The target is a bulb-type lectin domain-containing protein from Pseudomonadota bacteria. Its binding site centers on a strand running from His50 to Asp55, beside a patch that includes Leu59, Trp76, Asp78 and Arg80.

Target sequence: MGYDVHITRKENWFDKCGPAIALDEWKALTQSDPHMRLDGYASAVVGDGHVLRIDSAGLAVWTAYTGGGGSDCNAWFDFRQGNVVVKNPDGEILRKMWQLAQLLEAKVQGDECEVYGADGHVIL

Starting 84-residue minibinder: SKSVWDEVVKIFKENDAEEYIAGYAEADYEVVRKSEDKYVFTLILYPENGDPENNKKFTLTSSDPNITLSQFIDYIIAVLKKFF

Predicted starting complex, target first:
């Protein structure tokens, strides 16, 4: 199981109540960024050459991501229930998440509620 | 259908993946033959609030007509756990 980091307006990302990022806000932000591509789905080859497609409204790719150290990593930004989520982000992605969060008047919060700052490190 | 949703819940729970189906309450499954060697398997999850804009759709395209719903769900979970 990996570790997720969230762009969220909520006090804690998992809160059922609290301010949500609207899907249309997220779409508009991704479309205004020349280095983001709004796909709305993910696709993968599985088994013996079967193509799996997962529709996810608001799913976007950060196309300027240099790859850090992960050969299997895509810089997929997934919209979920009023938050934007990235699985196992490296420092490069965490810095991008923080920049997007400022534009959304939101914060960057990990699974265990730690808050990330502009440099991709936890604020203590 | 109820039987499809029960199968989805069972398999997602067995794989410690129920976070991926939180907020959904129903599912439908269909298989359509598009051409001689092309089958499209579709699983749709329907949200508790009934809003069709929040439906969650998974599609498997394959030449193998014998892929079961259980195998399709296993593929879905593997990709979700790896990338989402």
């Amino acid at each position: 199981m990996g570790y997720d980091v969230h762009i969220t307006r909520k006090e804690n990302w998992f809160d059922k109540c609290g301010p949500a990022i609207a899907l249309d806000e997220w779409k508009a932000l991704t479309q205004s960024d020349p280095h983001m591509r709004l796909d709305g789905y993910a696709s993968a080859v599985v088994g013996d050459g079967h193509v799996l497609r997962i529709d996810s409204a608001g799913l976007a790719v950060w196309t300027a991501y240099t790859g850090g150290g992960g050969s299997d990593c895509n810089a997929w930004f997934d919209f979920r229930q009023g938050n934007v989520v990235v699985k196992n982000p490296d420092g490069e992605i965490l810095r991008k998440m923080w920049q997007l969060a400022q534009l959304l008047e939101a914060k960057v919060q990990g699974d265990e509620c730690e808050v990330y700052g502009a440099d991709g490190h936890v604020i203590l | 259908s109820k039987s499809v949703w029960d199968e989805v819940v069972k398999i997602f729970k067995e794989n410690d993946a129920e976070e991926y189906i939180a907020g959904y309450a129903e599912a439908d499954y269909e298989v359509v033959r598009k051409s001689e060697d092309k089958y499209v398997f579709t699983l749709i999850l329907y949200p508790e609030n009934g809003d069709p804009e929040n439906n969650k759709k998974f599609t498997l395209t394959s030449s193998d007509p014998n892929i079961t719903l259980s195998q399709f769900i296993d593929y879905i979970i593997a990709v979700l756990k790896k990338f989402f």

The binder began with its third strand paired against that target strand and its third helix lying alongside. All structures and binding outcomes here were computed, and none has been measured. Below, target residues are labelled as such; all others belong to the binder.

## Trial 1: Positions 56 and 60

The first trial paired p.Lys56Arg with p.Leu60Ala. Lys56 only grazed the target, while Leu60 rested against target His50 and Leu52. Together the mutations weakened the predicted interaction and were dropped. Arg56 formed a salt bridge with target Asp78 but approached the positively charged target Arg80, and Ala60 hardly reached the surface. Lost hydrophobic contact may have outweighed the new bridge.

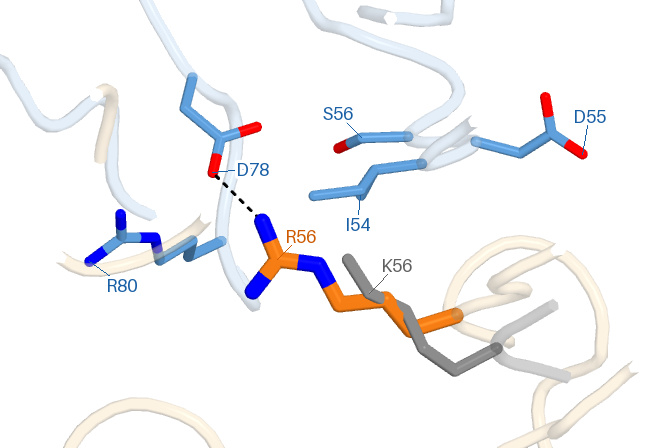
The p.Lys56Arg site, with the old side chain gray, the new one orange, and target residues including Asp78 and Arg80 blue. Throughout, dashed lines are the polar contacts of just the one model drawn; the text goes by what most predictions agree on, which may be fewer bonds.

## Trial 2: Positions 16, 20 and 62

Next came p.Asp16Tyr, p.Tyr20Phe and p.Ser62Ala. Asp16 had no lasting target contact, Tyr20 brushed target Lys87, and Ser62 hydrogen-bonded to target His50. The prediction placed this variant far below the starting design. The binder shifted, Ala62 could not make the hydrogen bond, and neither new aromatic engaged the target. Losing the serine hydroxyl was a plausible cause, though not an isolated one.

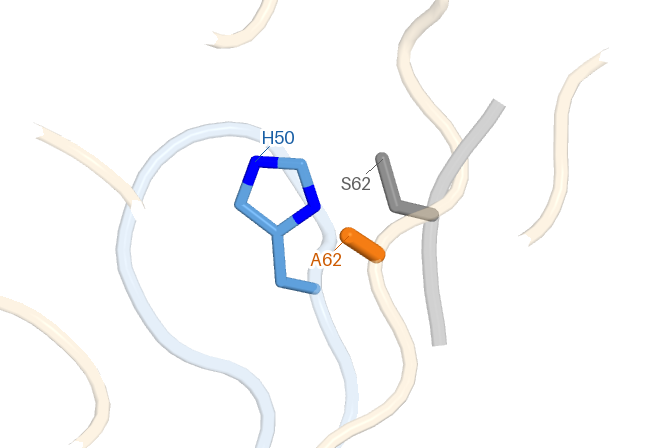
The p.Ser62Ala site beside target His50, with the old binder overlaid on the new pose.

## Trial 3: Positions 7, 12 and 57

This trial combined p.Glu7Ile and p.Phe12Leu, both off the interface, with p.Lys57Arg. Lys57 lay against target Asp55, their backbones hydrogen-bonded. The resulting binder roughly matched the starting design in predicted binding. Arg57 kept both contacts, probably because strand pairing depends mainly on the backbone.

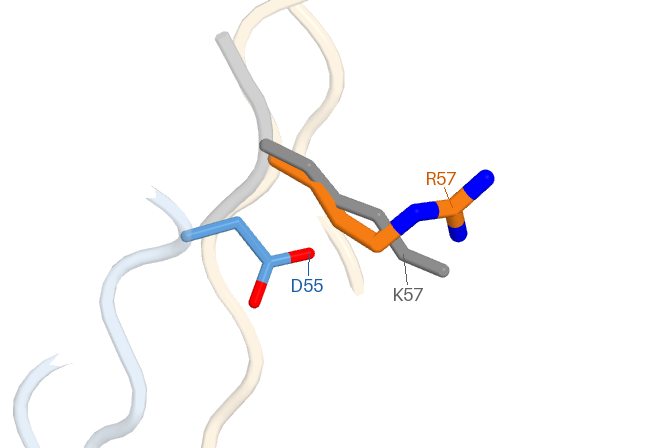
The p.Lys57Arg site beside target Asp55.

## Trial 4: Positions 57, 64 and 84

The mutations were p.Lys57Leu, p.Asp64Glu and p.Phe84Trp. Lys57 paired with target Asp55, Asp64 skimmed target His50, and the terminal Phe84 sat against target Ala42, Leu59, Trp76 and Asp78. Neither this variant nor the starting design emerged as the better predicted binder. Leu57 kept the pairing, and Glu64 met target His50 but neared the like-charged target Asp48. Trp84 covered more surface but lost a backbone hydrogen bond to target Arg80, so gains and losses may have cancelled.

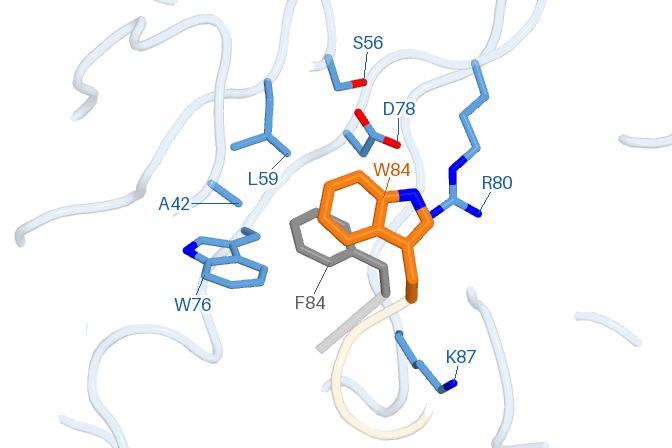
The p.Phe84Trp site among target Ala42, Leu59, Trp76 and Asp78.

## Trial 5: Positions 57 and 84

Here p.Lys57His and p.Phe84Leu revisited the residues facing target Asp55 and the target's Leu59 and Trp76 patch. The pair strengthened the predicted interaction, and both were carried forward. His57 preserved the pairing. Leu84 stayed on the patch, kept its backbone bond to target Arg80, and traded target Ala42 for target Ile54. Leucine may have fitted more easily, but the contacts did not clearly explain the gain.

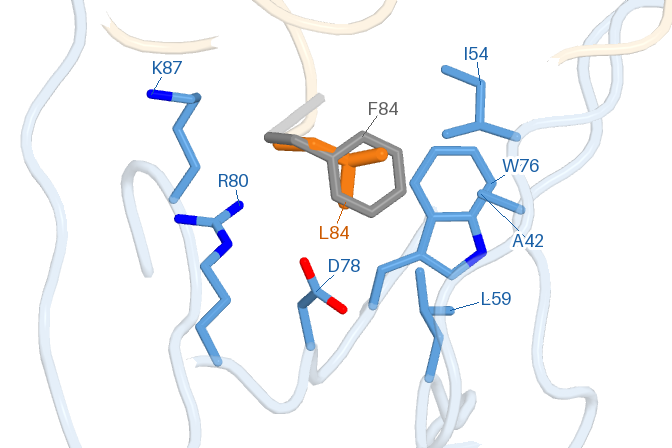
The p.Phe84Leu site among target Ile54, Leu59, Trp76 and Arg80.

## Trial 6: Positions 23, 57 and 81

Then came p.Gly23Glu, p.His57Arg and p.Lys81Arg. Gly23 was off the interface, His57 paired with target Asp55, and Lys81 grazed target Met1 and Lys87. Modelling put the variant about level with the best design so far. Both arginines behaved like their predecessors. Glu23 gained a hydrogen bond to target Gln81 while Tyr20 lost one to target Lys87, perhaps an even trade.

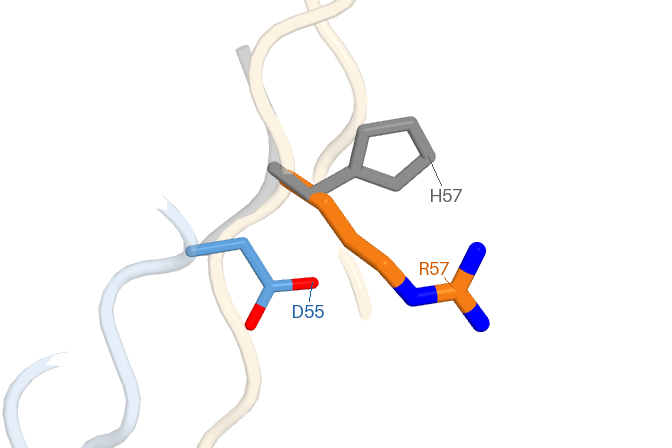
The p.His57Arg site beside target Asp55.

## Trial 7: Positions 76 and 83

In the third helix, p.Ile76Phe and p.Phe83Trp replaced residues touching target Leu52 and Trp76, respectively. This binder fell far short of the best design so far in predicted binding. Phe76 spread across target Leu52, Arg53 and Ile54, while Trp83 moved to target Ala42, Ser43 and Ala44. Ile67 and Phe72 lost their hold on the target strand, suggesting that the added bulk unsettled the helix.

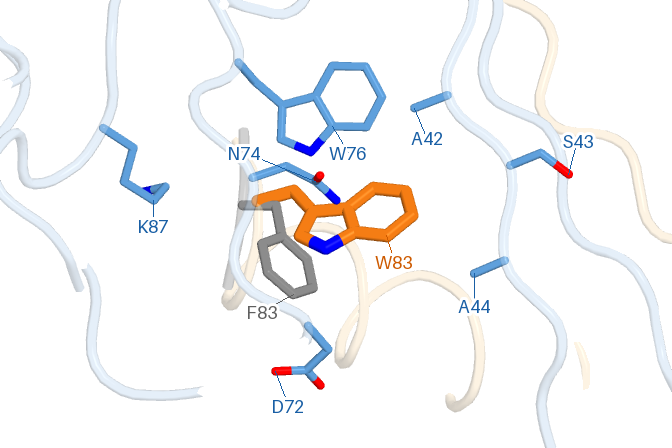
The p.Phe83Trp site with target Ala42, Ser43, Ala44 and Trp76.

## Trial 8: Positions 60 and 72

Both p.Leu60Phe and p.Phe72Tyr changed residues resting on target Leu52. Of the variant and the best design so far, the latter was by far the better predicted binder. Phe60 added contact with target Val46, but Tyr72 scarcely reached target Leu52, and Ile67 came off target His50. The new hydroxyl may have suited its hydrophobic surroundings poorly, though neither mutation was tested alone.

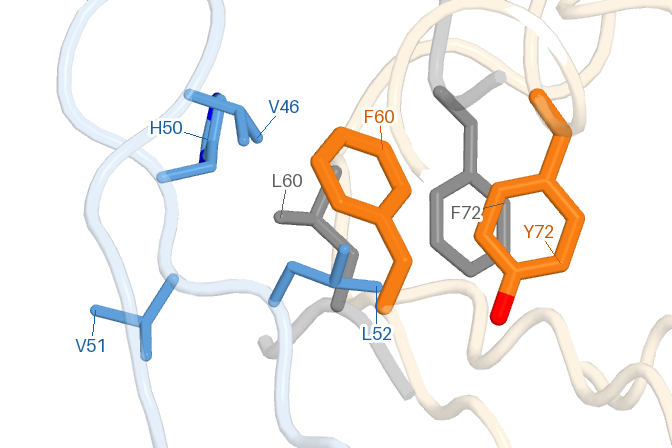
The p.Leu60Phe and p.Phe72Tyr sites with target Val46, His50 and Leu52.

## Trial 9: Positions 22, 54 and 57

Two loop residues without stable target contacts changed through p.Ala22Asp and p.Asn54Leu, while p.His57Lys restored lysine opposite target Asp55. The modelled interaction grew stronger, and all three mutations were kept. Asp22 lightly touched target Gln81, Leu54 brushed target Leu23 and Phe79, and Lys57 maintained the pairing. Nearby Glu53 settled against target Leu23 and formed a salt bridge with target Lys27, which may have helped despite the neighboring target Asp24.

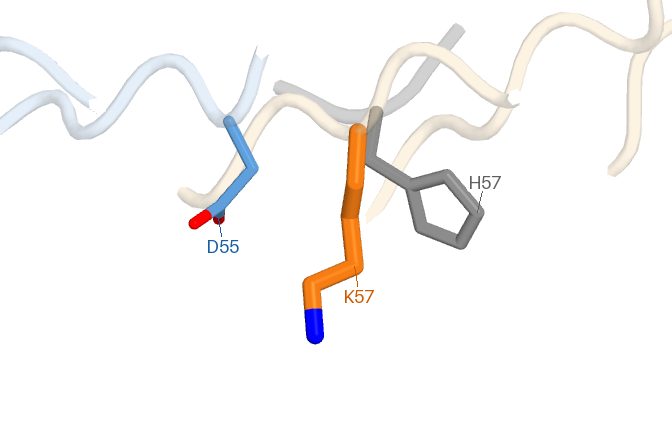
The p.His57Lys site beside target Asp55.

## Trial 10: Positions 76 and 84

This trial joined p.Ile76Val with p.Leu84Phe. Ile76 had touched target Leu52, and Leu84 target Leu59 and Trp76. The calculation ranked the variant about even with the best design so far. Both replacements kept those contacts. Phe84 added target Ala42 while Val79 and Leu80 lost some packing, so these conservative swaps apparently balanced out.

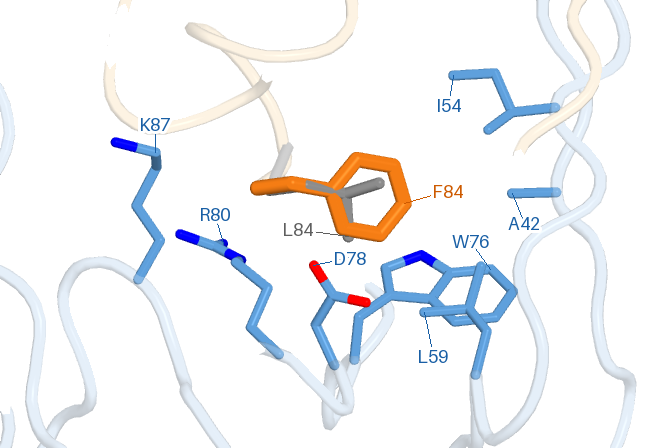
The p.Leu84Phe site among target Ala42, Leu59 and Trp76.

## Trial 11: Positions 75, 80 and 84

The next set was p.Tyr75Glu, p.Leu80Pro and p.Leu84Arg. Tyr75 lay over target Val46, Gly47 and His50, Leu80 over target Ile54, and Leu84 over target Leu59 and Trp76. The variant was predicted to bind far less well than the best design so far. Glu75 hydrogen-bonded to the backbone of target Gly47 but left target His50, Pro80 lost contact, and Arg84 left the patch. Lost hydrophobic packing and proline's tendency to disrupt helices could both have contributed.

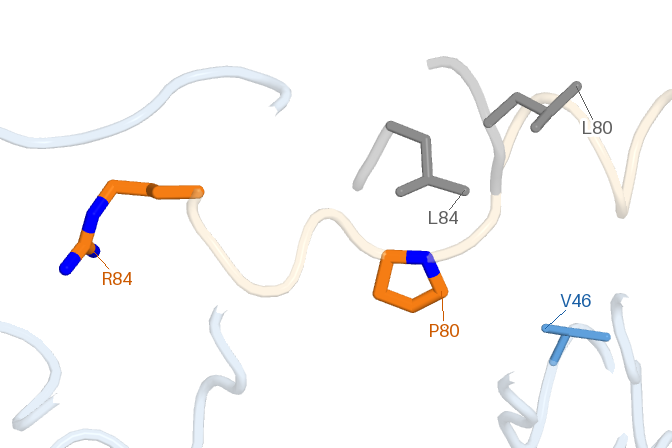
The p.Leu84Arg and p.Leu80Pro sites with target Val46, the old binder overlaid on the new pose.

## Trial 12: Positions 64 and 82

With p.Asp64Asn and p.Lys82Leu, charges were removed from residues that just reached target His50 and Lys87, respectively. Between this variant and the best design so far, predicted binding favored neither. The new side chains made equally faint contacts, suggesting that these peripheral charges contributed little.

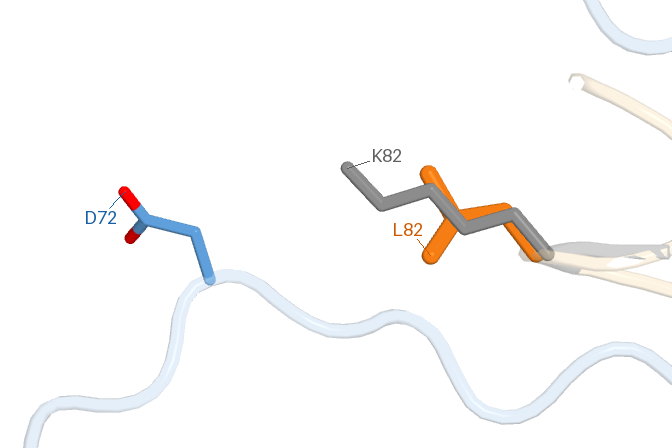
The p.Lys82Leu site with target Asp72.

## Trial 13: Positions 60 and 61

The third strand received p.Leu60Tyr and p.Thr61Ile. Leu60 had contacted target His50 and Leu52, and Thr61 shared a backbone hydrogen bond with target Val51. The predicted interaction was essentially unchanged. Tyr60 added packing and hydrogen bonds to target Asp48, but Ile61 lost the backbone bond, and Ser62 its bond to target His50. The new contacts seemingly just replaced the old.

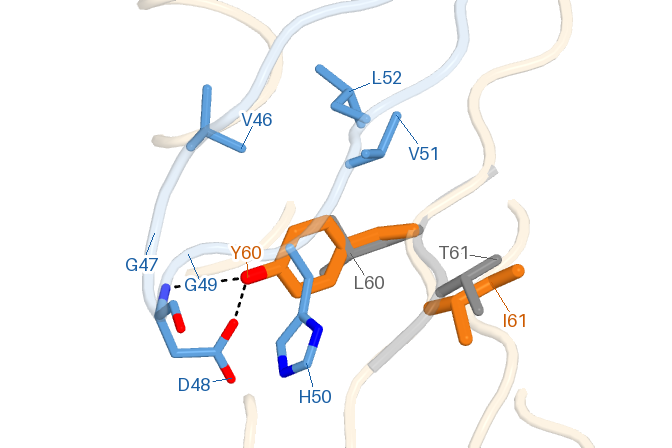
The p.Leu60Tyr and p.Thr61Ile sites with target Asp48, His50, Val51 and Leu52.

## Trial 14: Positions 20 and 84

Glutamine entered twice, through p.Tyr20Gln and p.Leu84Gln. Tyr20 had leaned on target Arg80 and hydrogen-bonded to target Lys87, while Leu84 covered target Leu59 and Trp76. Computed binding came out far below the best design so far. Gln20 barely reached the tyrosine's partners, and Gln84 moved to target Lys87. A polar amide was probably a poor match for the hydrophobic patch, although losing Tyr20 may also have mattered.

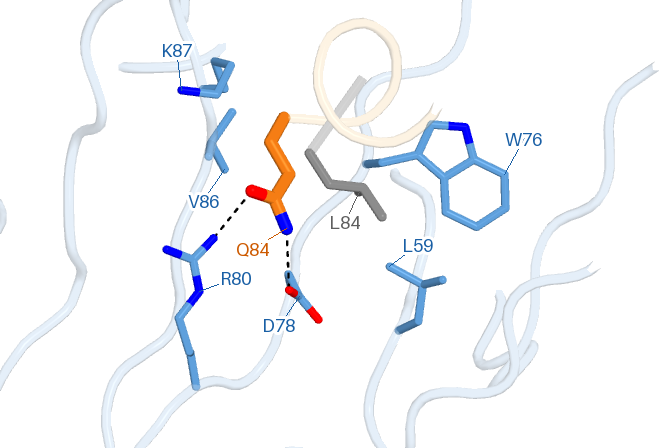
The p.Leu84Gln site with target Leu59, Trp76 and Lys87.

## Trial 15: Positions 53, 60 and 83

This variant carried p.Glu53Ile, p.Leu60Tyr and p.Phe83Leu. Glu53 had bridged to target Lys27, Leu60 met target His50 and Leu52, and Phe83 by now only grazed target Trp76 and Lys87. It about equalled the best design so far in modelled binding. Ile53 shed both the bridge and the repulsion from target Asp24, and Leu83 touched target Ser43. Tyr60 again bonded to target Asp48 while the bonds to target Val51 and His50 disappeared, hinting that tyrosine drove that exchange.

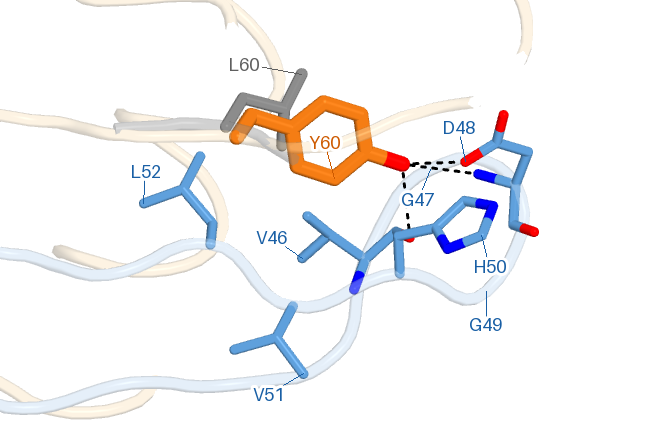
The p.Leu60Tyr site with target Val46, Asp48, His50 and Val51.

## Trial 16: Positions 19, 22 and 84

Next were p.Glu19Val, p.Asp22Ser and p.Leu84Gln. Glu19 had a salt bridge with target Arg80, Asp22 skimmed target Gln81, and Leu84 occupied the hydrophobic patch. Of the two designs, the best so far was predicted to bind much better. Val19 lost the bridge, Ser22 changed little, and Gln84 again moved to target Lys87. That repetition pointed toward position 84, without excluding a cost from the lost bridge.

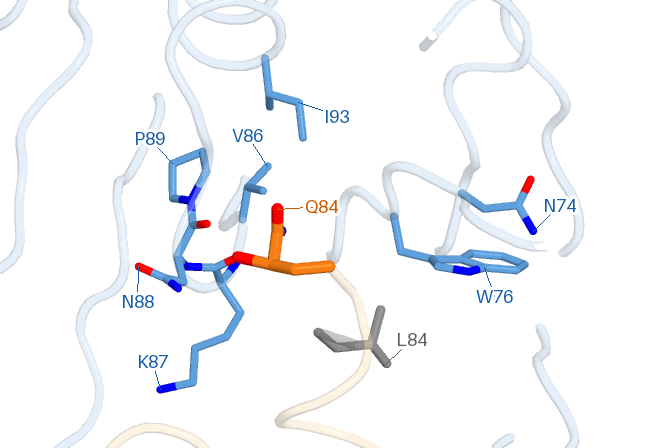
The p.Leu84Gln site with target Trp76 and Lys87, the old binder overlaid on the new pose.

## Trial 17: Positions 56 and 62

Here p.Lys56Thr changed a residue in only light contact with the target, and p.Ser62Thr changed a hydrogen-bond partner of target His50. The pair left the predicted interaction about where it was. Thr56 stayed peripheral, and Val79 and Leu80 slipped off target Ile54. Thr62 kept the hydrogen bond, presumably because it retained a hydroxyl.

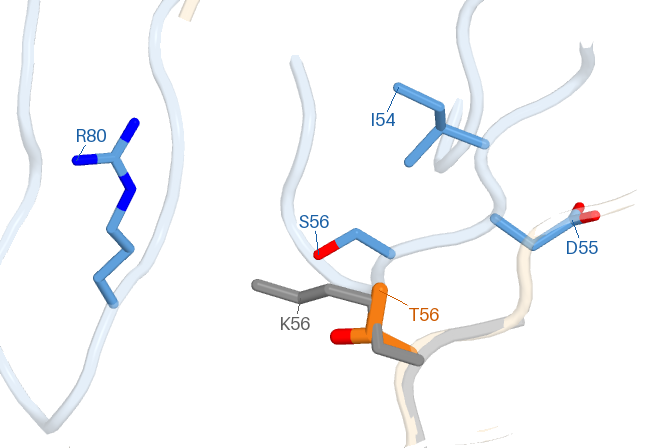
The p.Lys56Thr site with target Ile54, Asp55, Ser56 and Arg80.

## The final design

The overall best came from trial 9 and was predicted, with a confidently modelled interface, to bind far better than the start. Its net changes were p.Ala22Asp, p.Asn54Leu and p.Phe84Leu.

Final sequence: SKSVWDEVVKIFKENDAEEYIDGYAEADYEVVRKSEDKYVFTLILYPENGDPELNKKFTLTSSDPNITLSQFIDYIIAVLKKFL

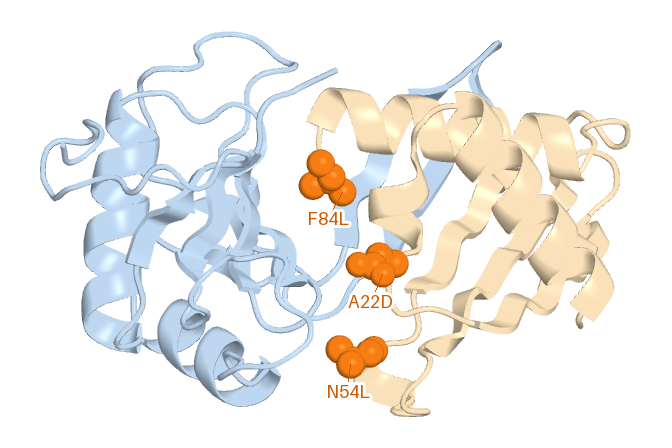
The final complex, with the target pale blue, the binder pale orange, and side chains that differ from the start as orange spheres.

## What this target wants

The predictions favored a binder strand pairing through positions 57, 59 and 61 with target Asp55, Arg53 and Val51, and position 57 accepted varied side chains. Hydrophobic residues at 58, 60, 76, 79 and 80 covered target Leu52 and Ile54, while Tyr75 and a small hydroxyl-bearing residue at 62 met target His50. Position 84 did best with a hydrophobic side chain on target Leu59 and Trp76, whether leucine, phenylalanine or tryptophan. At the edges, Glu19, Tyr20 and Glu53 supplied partners for target Arg80, Lys87 and Lys27.

Because mutations came in groups, individual blame remained an inference. Still, the predictions disfavored designs with a polar or charged residue at 84, alanine at 60 or 62, proline in the third helix, or larger aromatics at 72, 76 and 83.